The target is a killer toxin Kp4 domain-containing protein from Fusarium.

Target sequence: MQITTIVATALLAAGQAVAGINCKGSSQCAGGINGAYLSSLVNLAQYVDPNRWYKNGEHIVCADRLCAFLQNTGGMPGSSIRPLLRELENHGCNKCGSIPVFFPDDNDEKSHGILTANYVLNPKCSWAVC

Starting nanobody, numbered sequentially along the chain: QVQLVESGGGLVQAGGSLRLSCAASGLIFSDYWMGWFRQAPGKEREFVAAISIGGIPNYADSVKGRFTISRDNSKNTQYLQMNSLKPEDTAVYYCAAFRPFTSRGSRPRMYWGQGTQVTVSS

Backbone model:
């Protein structure tokens, strides 16, 4: 005798924007990213060149269709990428999320911008630093 | 109190050169990336060049091969040598100092100078 229980496991972004961190992203974050998690990006980010300056929209690290990139910033050095991604992971984000680049002292995203991990249709690299 | 003071701006003919300086005080200079940004009238501020704590330069594509950023930690000063200047290089140039967020818990800081005008005439 089979009893099939269908549990809808739509985990909504439960993270509050405490200090400006959130776990929101594209509707494709749940179903459009296969086998990659924020922890995948944190691991790949150990190979980011700390002396490189990244600009907005530039794909920094990608795993499957999950990429990290900057938005609304003046740019950020490579040395900040993994620490910011790790803070995003420590907040409890699973795949997608955003963190102010001056976290934790200045969380005004409008003034300083964010580092985001999100779904991208055409990642610039595959399971690597881009 | 952190201060960044730019100097060396001015009027120059196309094809000419200028050297910008930025003297920093009130910070531990060797802990900071140094950089230059510029803003032309009616445009957003844009990245020009940055030099890492370890002295590795980065340039915007529009200035590669023409501009050279450098730093002298003994003088708490960074420099931007601008060669082969073009009218589109006309802007207010801002010195920036940036301390990155690190896993040691360093808190990011960004400081700006007041800017120096560079005008390149045809």
């Amino acid at each position: 005798m089979q009893i099939t229980t269908i549990v809808a496991t739509a985990l909504l972004a439960a993270g509050q924007a405490v200090a400006g961190i959130n776990c929101k992203g594209s509707s494709q974050c749940a179903g459009g990213i296969n086998g990659a998690y924020l922890s995948s990006l944190v691991n790949l980010a150990q190979y980011v060149d700390p002396n490189r300056w990244y600009k907005n929209g530039e794909h920094i690290v990608c795993a499957d269709r999950l990429c990290a990139f900057l938005q609304n910033t003046g740019g950020m050095p490579g040395s900040s990428i993994r620490p910011l991604l790790r803070e995003l992971e420590n907040h409890g984000c699973n795949k997608c999320g955003s963190i102010p680049v001056f976290f934790p002292d200045d969380n005004d995203e409008k003034s300083h911008g964010i580092l985001t991990a999100n779904y991208v249709l055409n990642p610039k690299c595959s399971w690597a630093v881009c | 109190q952190v201060q960044l003071v730019e100097s060396g701006g001015g009027l120059v003919q196309a094809g000419g050169s200028l050297r910008l300086s930025c003297a920093a005080s009130g910070l531990i200079f060797s802990d900071y990336w140094m950089g230059w940004f510029r803003q032309a009238p009616g445009k957003e501020r844009e990245f020009v060049a940055a030099i890492s704590i370890g002295g590795i330069p980065n340039y915007a594509d529009s200035v590669k091969g023409r501009f050279t950023i450098s730093r002298d930690n003994s003088k708490n000063t960074q420099y931007l040598q601008m060669n082969s200047l073009k009218p589109e290089d006309t802007a207010v140039y801002y010195c920036a100092a940036f301390r990155p967020f690190t896993s040691r818990g360093s808190r990011p800081r960004m400081y700006w100078g007041q800017g120096t005008q560079v005008t390149v005439s045809s």

All structures and binding changes described here are computational predictions, not experimental observations.

## Serine at 58

What does p.Asn58Ser, in the binder's CDR2 loop, do? Predicted affinity decreases sharply. Asn58 hydrogen-bonds to the backbone of target Asn51 and Trp53 and rests against target Arg52 and Trp53. Serine may be too short to make those bonds, though the variant has no reliable bound structure to check.

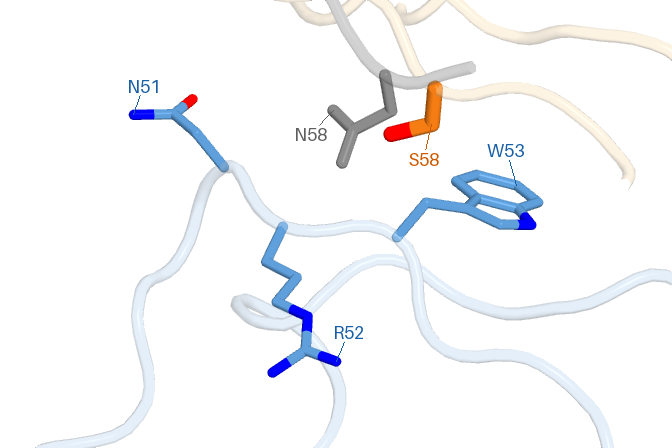
The p.Asn58Ser site, with the old side chain in gray, the new one in orange, and target Asn51, Arg52 and Trp53 in blue. Here and below, any dashes link polar atoms that lie close in one sampled model; some don't hold up in repeat predictions, and the text doesn't count them.

## Leucine at 56

Does swapping isomers in CDR2, with p.Ile56Leu, matter? Yes, the variant ranks far worse. Ile56 lies against target Asn51, and with leucine the binder cannot be placed confidently. Both are similarly hydrophobic, so the position of the branch probably matters.

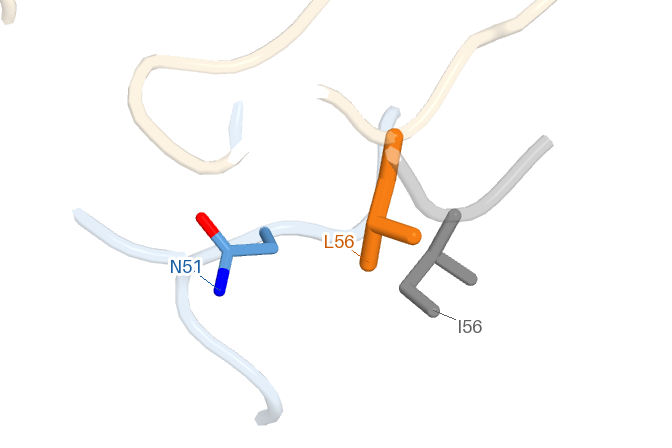
The p.Ile56Leu mutation beside target Asn51.

## Changes in CDR1 and CDR3

How do p.Trp33Phe in CDR1 and p.Phe98Tyr, p.Phe101Arg and p.Pro108Gly in CDR3 fare together? They are predicted to be very damaging, so the starting design stays. The original residues cover much of the site, including target Trp53, Pro77, Leu84 and Phe102. No convincing complex emerges, and the blame cannot be assigned to one mutation.

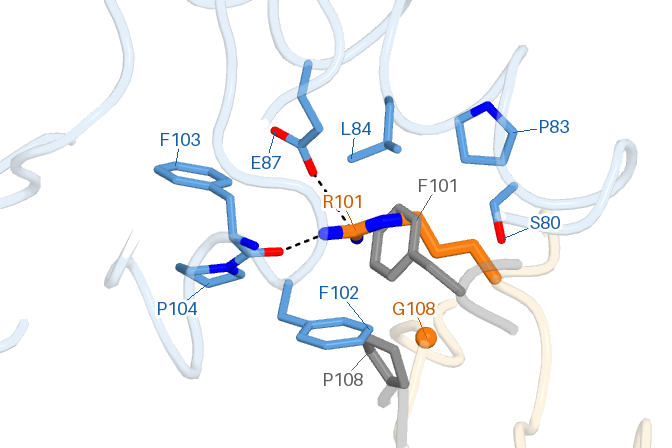
The p.Phe101Arg and p.Pro108Gly mutations with target Pro83, Leu84, Glu87 and Phe102.

## Valine at 101

What about p.Phe101Val alone? It is predicted to be tolerated, ranking about the same, and is not kept. Phe101 lies across target Pro83, Leu84 and Glu87, and its backbone hydrogen-bonds to target Ser80. Valine retains only the Pro83 contact, which suggests that phenylalanine gains little overall from this helical patch.

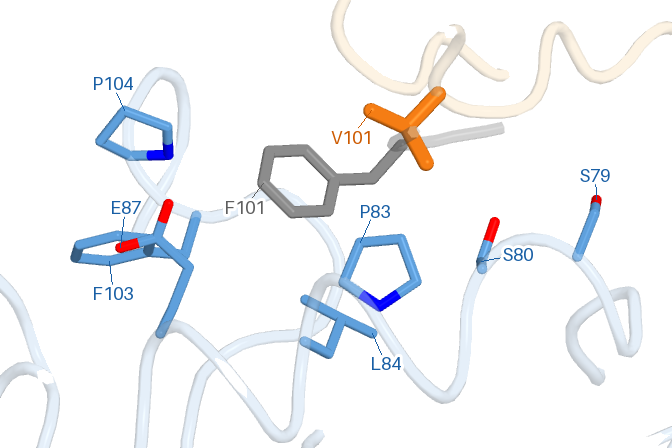
The p.Phe101Val mutation near target Ser80, Pro83, Leu84 and Glu87.

## Valine at 109

What happens when p.Arg109Val removes a CDR3 charge? Predicted affinity increases, making this the best design so far. A salt bridge to target Asp105 gives way to a glancing contact with target Phe102, while binder Asp61 gains a salt bridge to target Lys55. The original ion pair appears dispensable, perhaps because the new one compensates.

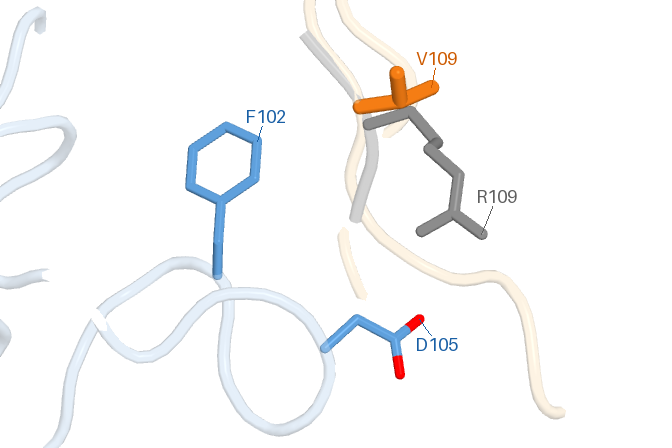
The p.Arg109Val mutation with target Phe102 and Asp105.

## Changes in CDR2 and CDR3

What comes of combining p.Ile53Glu, p.Phe98Thr, p.Phe101Tyr and the reversion p.Val109Arg? The variant ranks better, and all four carry forward.

Tyr101 hydrogen-bonds to target Glu87 and reaches target Phe103, plausibly because a hydroxyl-bearing ring suits a hydrophobic patch with an acidic edge. The smaller Thr98 keeps target Trp53 and Pro77 but loses Met76 and Phe102. Binder Glu53 makes no lasting contact, Arg109 only brushes the target, and the Asp61 salt bridge disappears. No mutation can take sole credit.

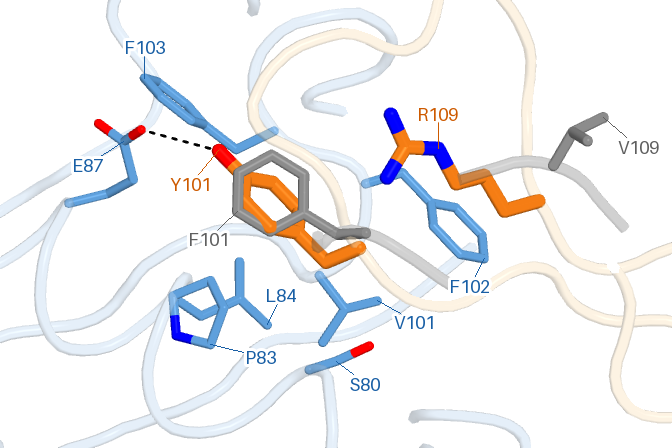
The p.Phe101Tyr and p.Val109Arg mutations with target Leu84, Glu87, Phe102 and Phe103.

## Positions 104, 105 and 108

How does CDR3 respond to p.Arg104Met, p.Gly105Ser and p.Pro108Gly? The set is predicted to be advantageous and is kept. Arg104 had no stable partner, whereas Met104 meets target Pro104, as binder Arg107 now does too. Ser105 makes no steady contact, and Gly108 gives up most of proline's contact with target Phe102. The new packing may outweigh that loss.

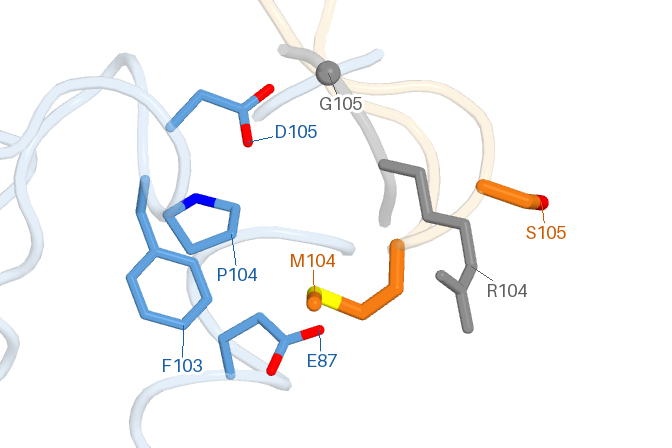
The p.Arg104Met and p.Gly105Ser mutations near target Phe103, Pro104 and Asp105.

## Positions 103, 104 and 108

And if p.Ser103Gly, p.Met104Arg and p.Gly108Val follow? Predicted affinity increases, and this becomes the best design so far.

The restored Arg104 now forms a salt bridge with target Glu87 and lies against target Phe103 and Pro104. Val108 rebuilds the packing against target Phe102, and binder Met110 picks up target Trp53 and Gly74. Gly103 has no stable partner, but its flexibility might help the arginine reach a position it previously missed.

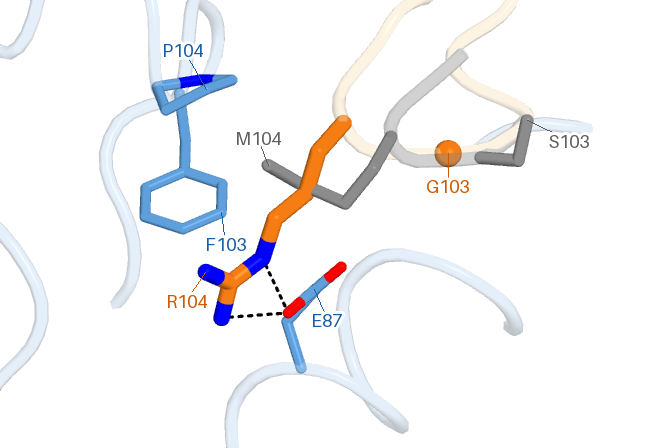
The p.Met104Arg and p.Ser103Gly mutations with target Glu87, Phe103 and Pro104.

## Positions 58, 101 and 110

Where do p.Asn58Thr, p.Tyr101Trp and p.Met110Ala leave the design? It ranks far worse, and they are dropped. Without a trustworthy bound structure, the cause is uncertain. Candidates include losing Asn58's bonds to the target backbone, Tyr101's bond to target Glu87, and Met110's packing against target Trp53, Gly74 and Phe102.

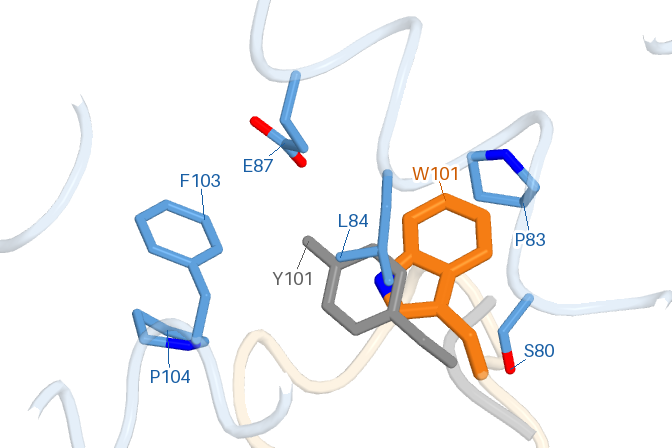
The p.Tyr101Trp mutation, overlaid on the earlier design's pose, with target Pro83, Leu84, Glu87 and Phe103.

## Starting residues in CDR3

What is the effect of the reversions p.Thr98Phe, p.Tyr101Phe and p.Gly103Ser? Together they are predicted to be strongly damaging. Phe101, lacking the hydroxyl, loses target Glu87 and Phe103, while Phe98 trades target Trp53 for Met76 and Phe102. Binder Arg104 also stops resting against target Phe103 and Pro104, hinting that these loop positions work as a unit.

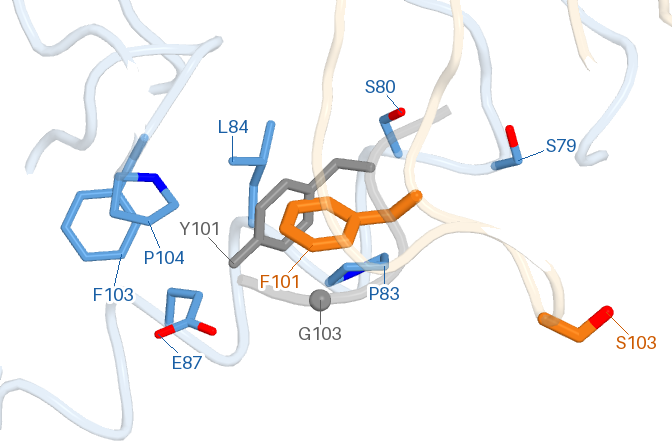
The p.Tyr101Phe and p.Gly103Ser mutations near target Ser80, Leu84, Glu87 and Phe103.

## Positions 52, 107 and 109

How do p.Ser52Ala, p.Arg107Lys and p.Arg109Val compare with the best design so far? They rank worse. In CDR2, alanine cannot make Ser52's hydrogen bond to target Asn51. Positions 107 and 109 only graze the target before and after, and Val109 was favorable earlier, so the missing hydroxyl is the likeliest cause, though it is not isolated.

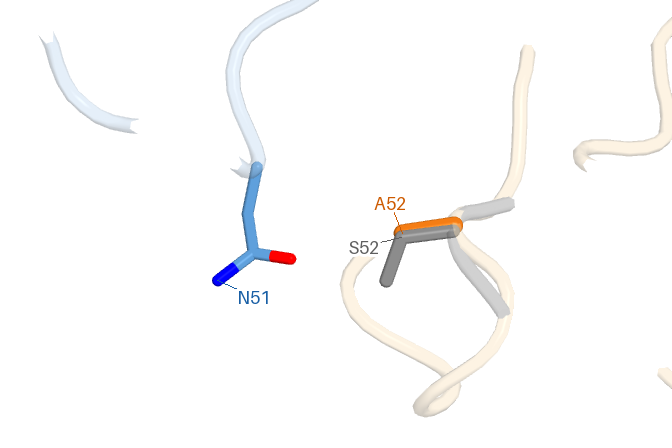
The p.Ser52Ala mutation beside target Asn51.

## Four changes along CDR3

What do p.Pro100Ala, p.Tyr101His, p.Arg107Lys and p.Val108Pro do together? Predicted affinity decreases, and none is kept. His101 gains a hydrogen bond to the backbone of target Phe103 but loses target Pro83 and Glu87, which may explain the decline. Ala100 settles against target Pro77, Lys107 stays peripheral, and Pro108 still meets target Phe102.

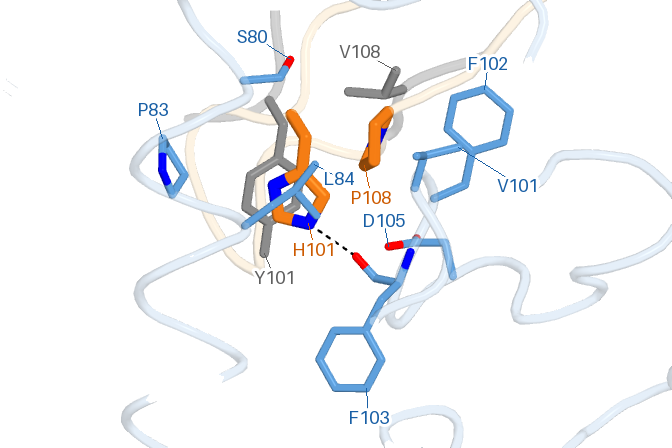
The p.Tyr101His and p.Val108Pro mutations with target Ser80, Leu84, Phe102 and Phe103.

## Arginine at 101

How does p.Tyr101Arg fare on its own? It ranks far worse. Arginine keeps target Ser80, Pro83 and Leu84 and hydrogen-bonds to the backbone of target Val101 and Phe103. Despite its positive charge, it does not pair with target Glu87. The new bonds apparently cannot replace tyrosine's bond to that glutamate and its packing against target Phe103.

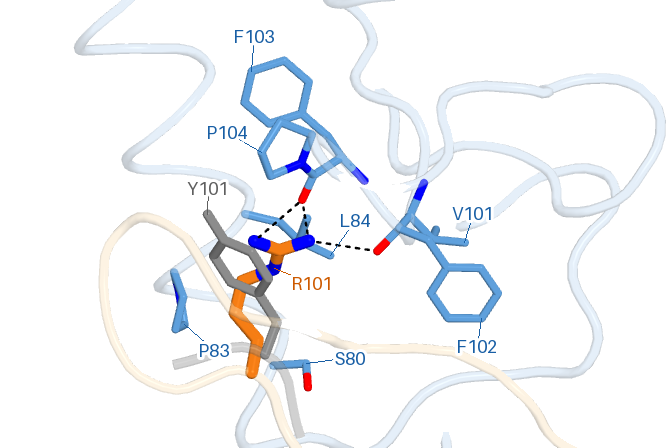
The p.Tyr101Arg mutation among target Ser80, Pro83, Leu84, Val101 and Phe103.

## Tyrosine at 108

What does an aromatic ring bring in p.Val108Tyr? The mutation is predicted to be damaging. Tyr108 keeps target Phe102, adds target Met76 and Val101, and hydrogen-bonds to the backbone of target Gly75. However, Tyr101 loses its packing against target Ser80, and Arg104 loses target Pro104. The bulky ring may gain its contacts by displacing the rest of the loop.

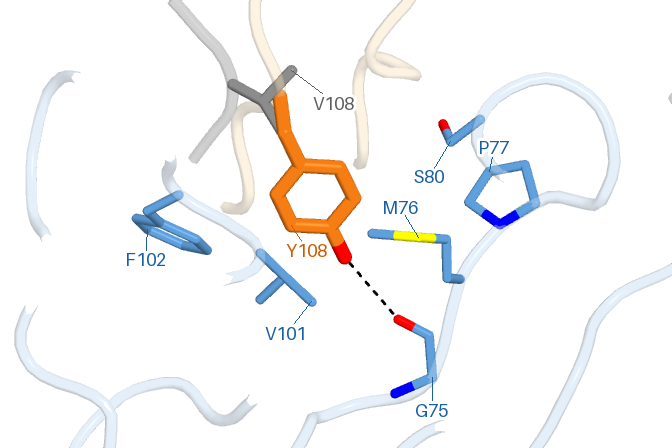
The p.Val108Tyr mutation with target Gly75, Met76, Val101 and Phe102.

## Isoleucine at 108

Does one extra carbon, in p.Val108Ile, make a difference? It does: the variant ranks worse, so valine stays. Both side chains sit against target Phe102, and the contacts do not explain the gap.

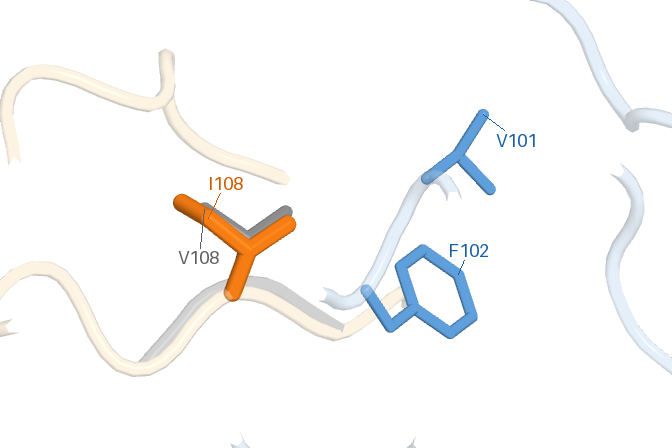
The p.Val108Ile mutation beside target Val101 and Phe102.

## What this target wants

The best design overall is the variant that introduced Gly103 and Val108 and restored Arg104: QVQLVESGGGLVQAGGSLRLSCAASGLIFSDYWMGWFRQAPGKEREFVAAISEGGIPNYADSVKGRFTISRDNSKNTQYLQMNSLKPEDTAVYYCAATRPYTGRSSRVRMYWGQGTQVTVSS

It ranks far better than the start and has a confidently predicted interface. Its net mutations are p.Ile53Glu, p.Phe98Thr, p.Phe101Tyr, p.Ser103Gly, p.Gly105Ser and p.Pro108Val.

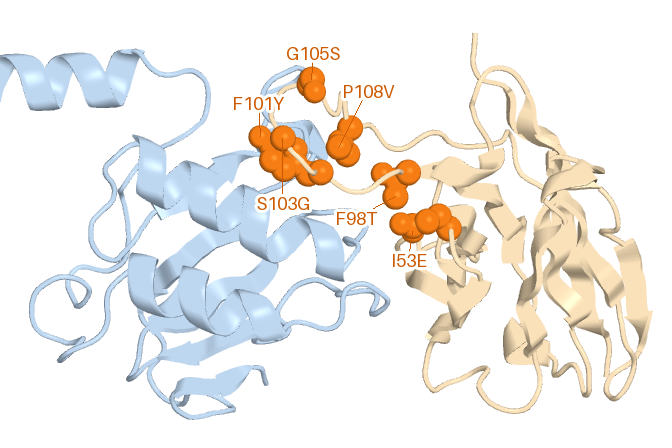
The whole final complex, with the target in pale blue, the binder in pale orange, and side chains that differ from the start as orange spheres.

Around the target loop from Asn51 to Trp53, the predictions favor keeping the binder's original contacts: Asn58 and probably Ser52 for hydrogen bonds, and beta-branched Ile56 for shape. Binder Trp33, Phe47, Ala50, Thr98 and Met110 complete the packing around target Trp53.

At the target's helical patch, they favor tyrosine at binder position 101, offering both a ring and a hydrogen bond to target Glu87. Binder Arg104 pairs with the same glutamate, possibly helped by a flexible Gly103. Against target Phe102, they favor compact, hydrophobic Val108 alongside Met110, while a salt bridge to target Asp105 appears optional.

The predictions argue against shortening binder Asn58, moving the branch of Ile56, replacing Tyr101 with a side chain that misses target Glu87, or enlarging Val108, even when the larger residue adds contacts.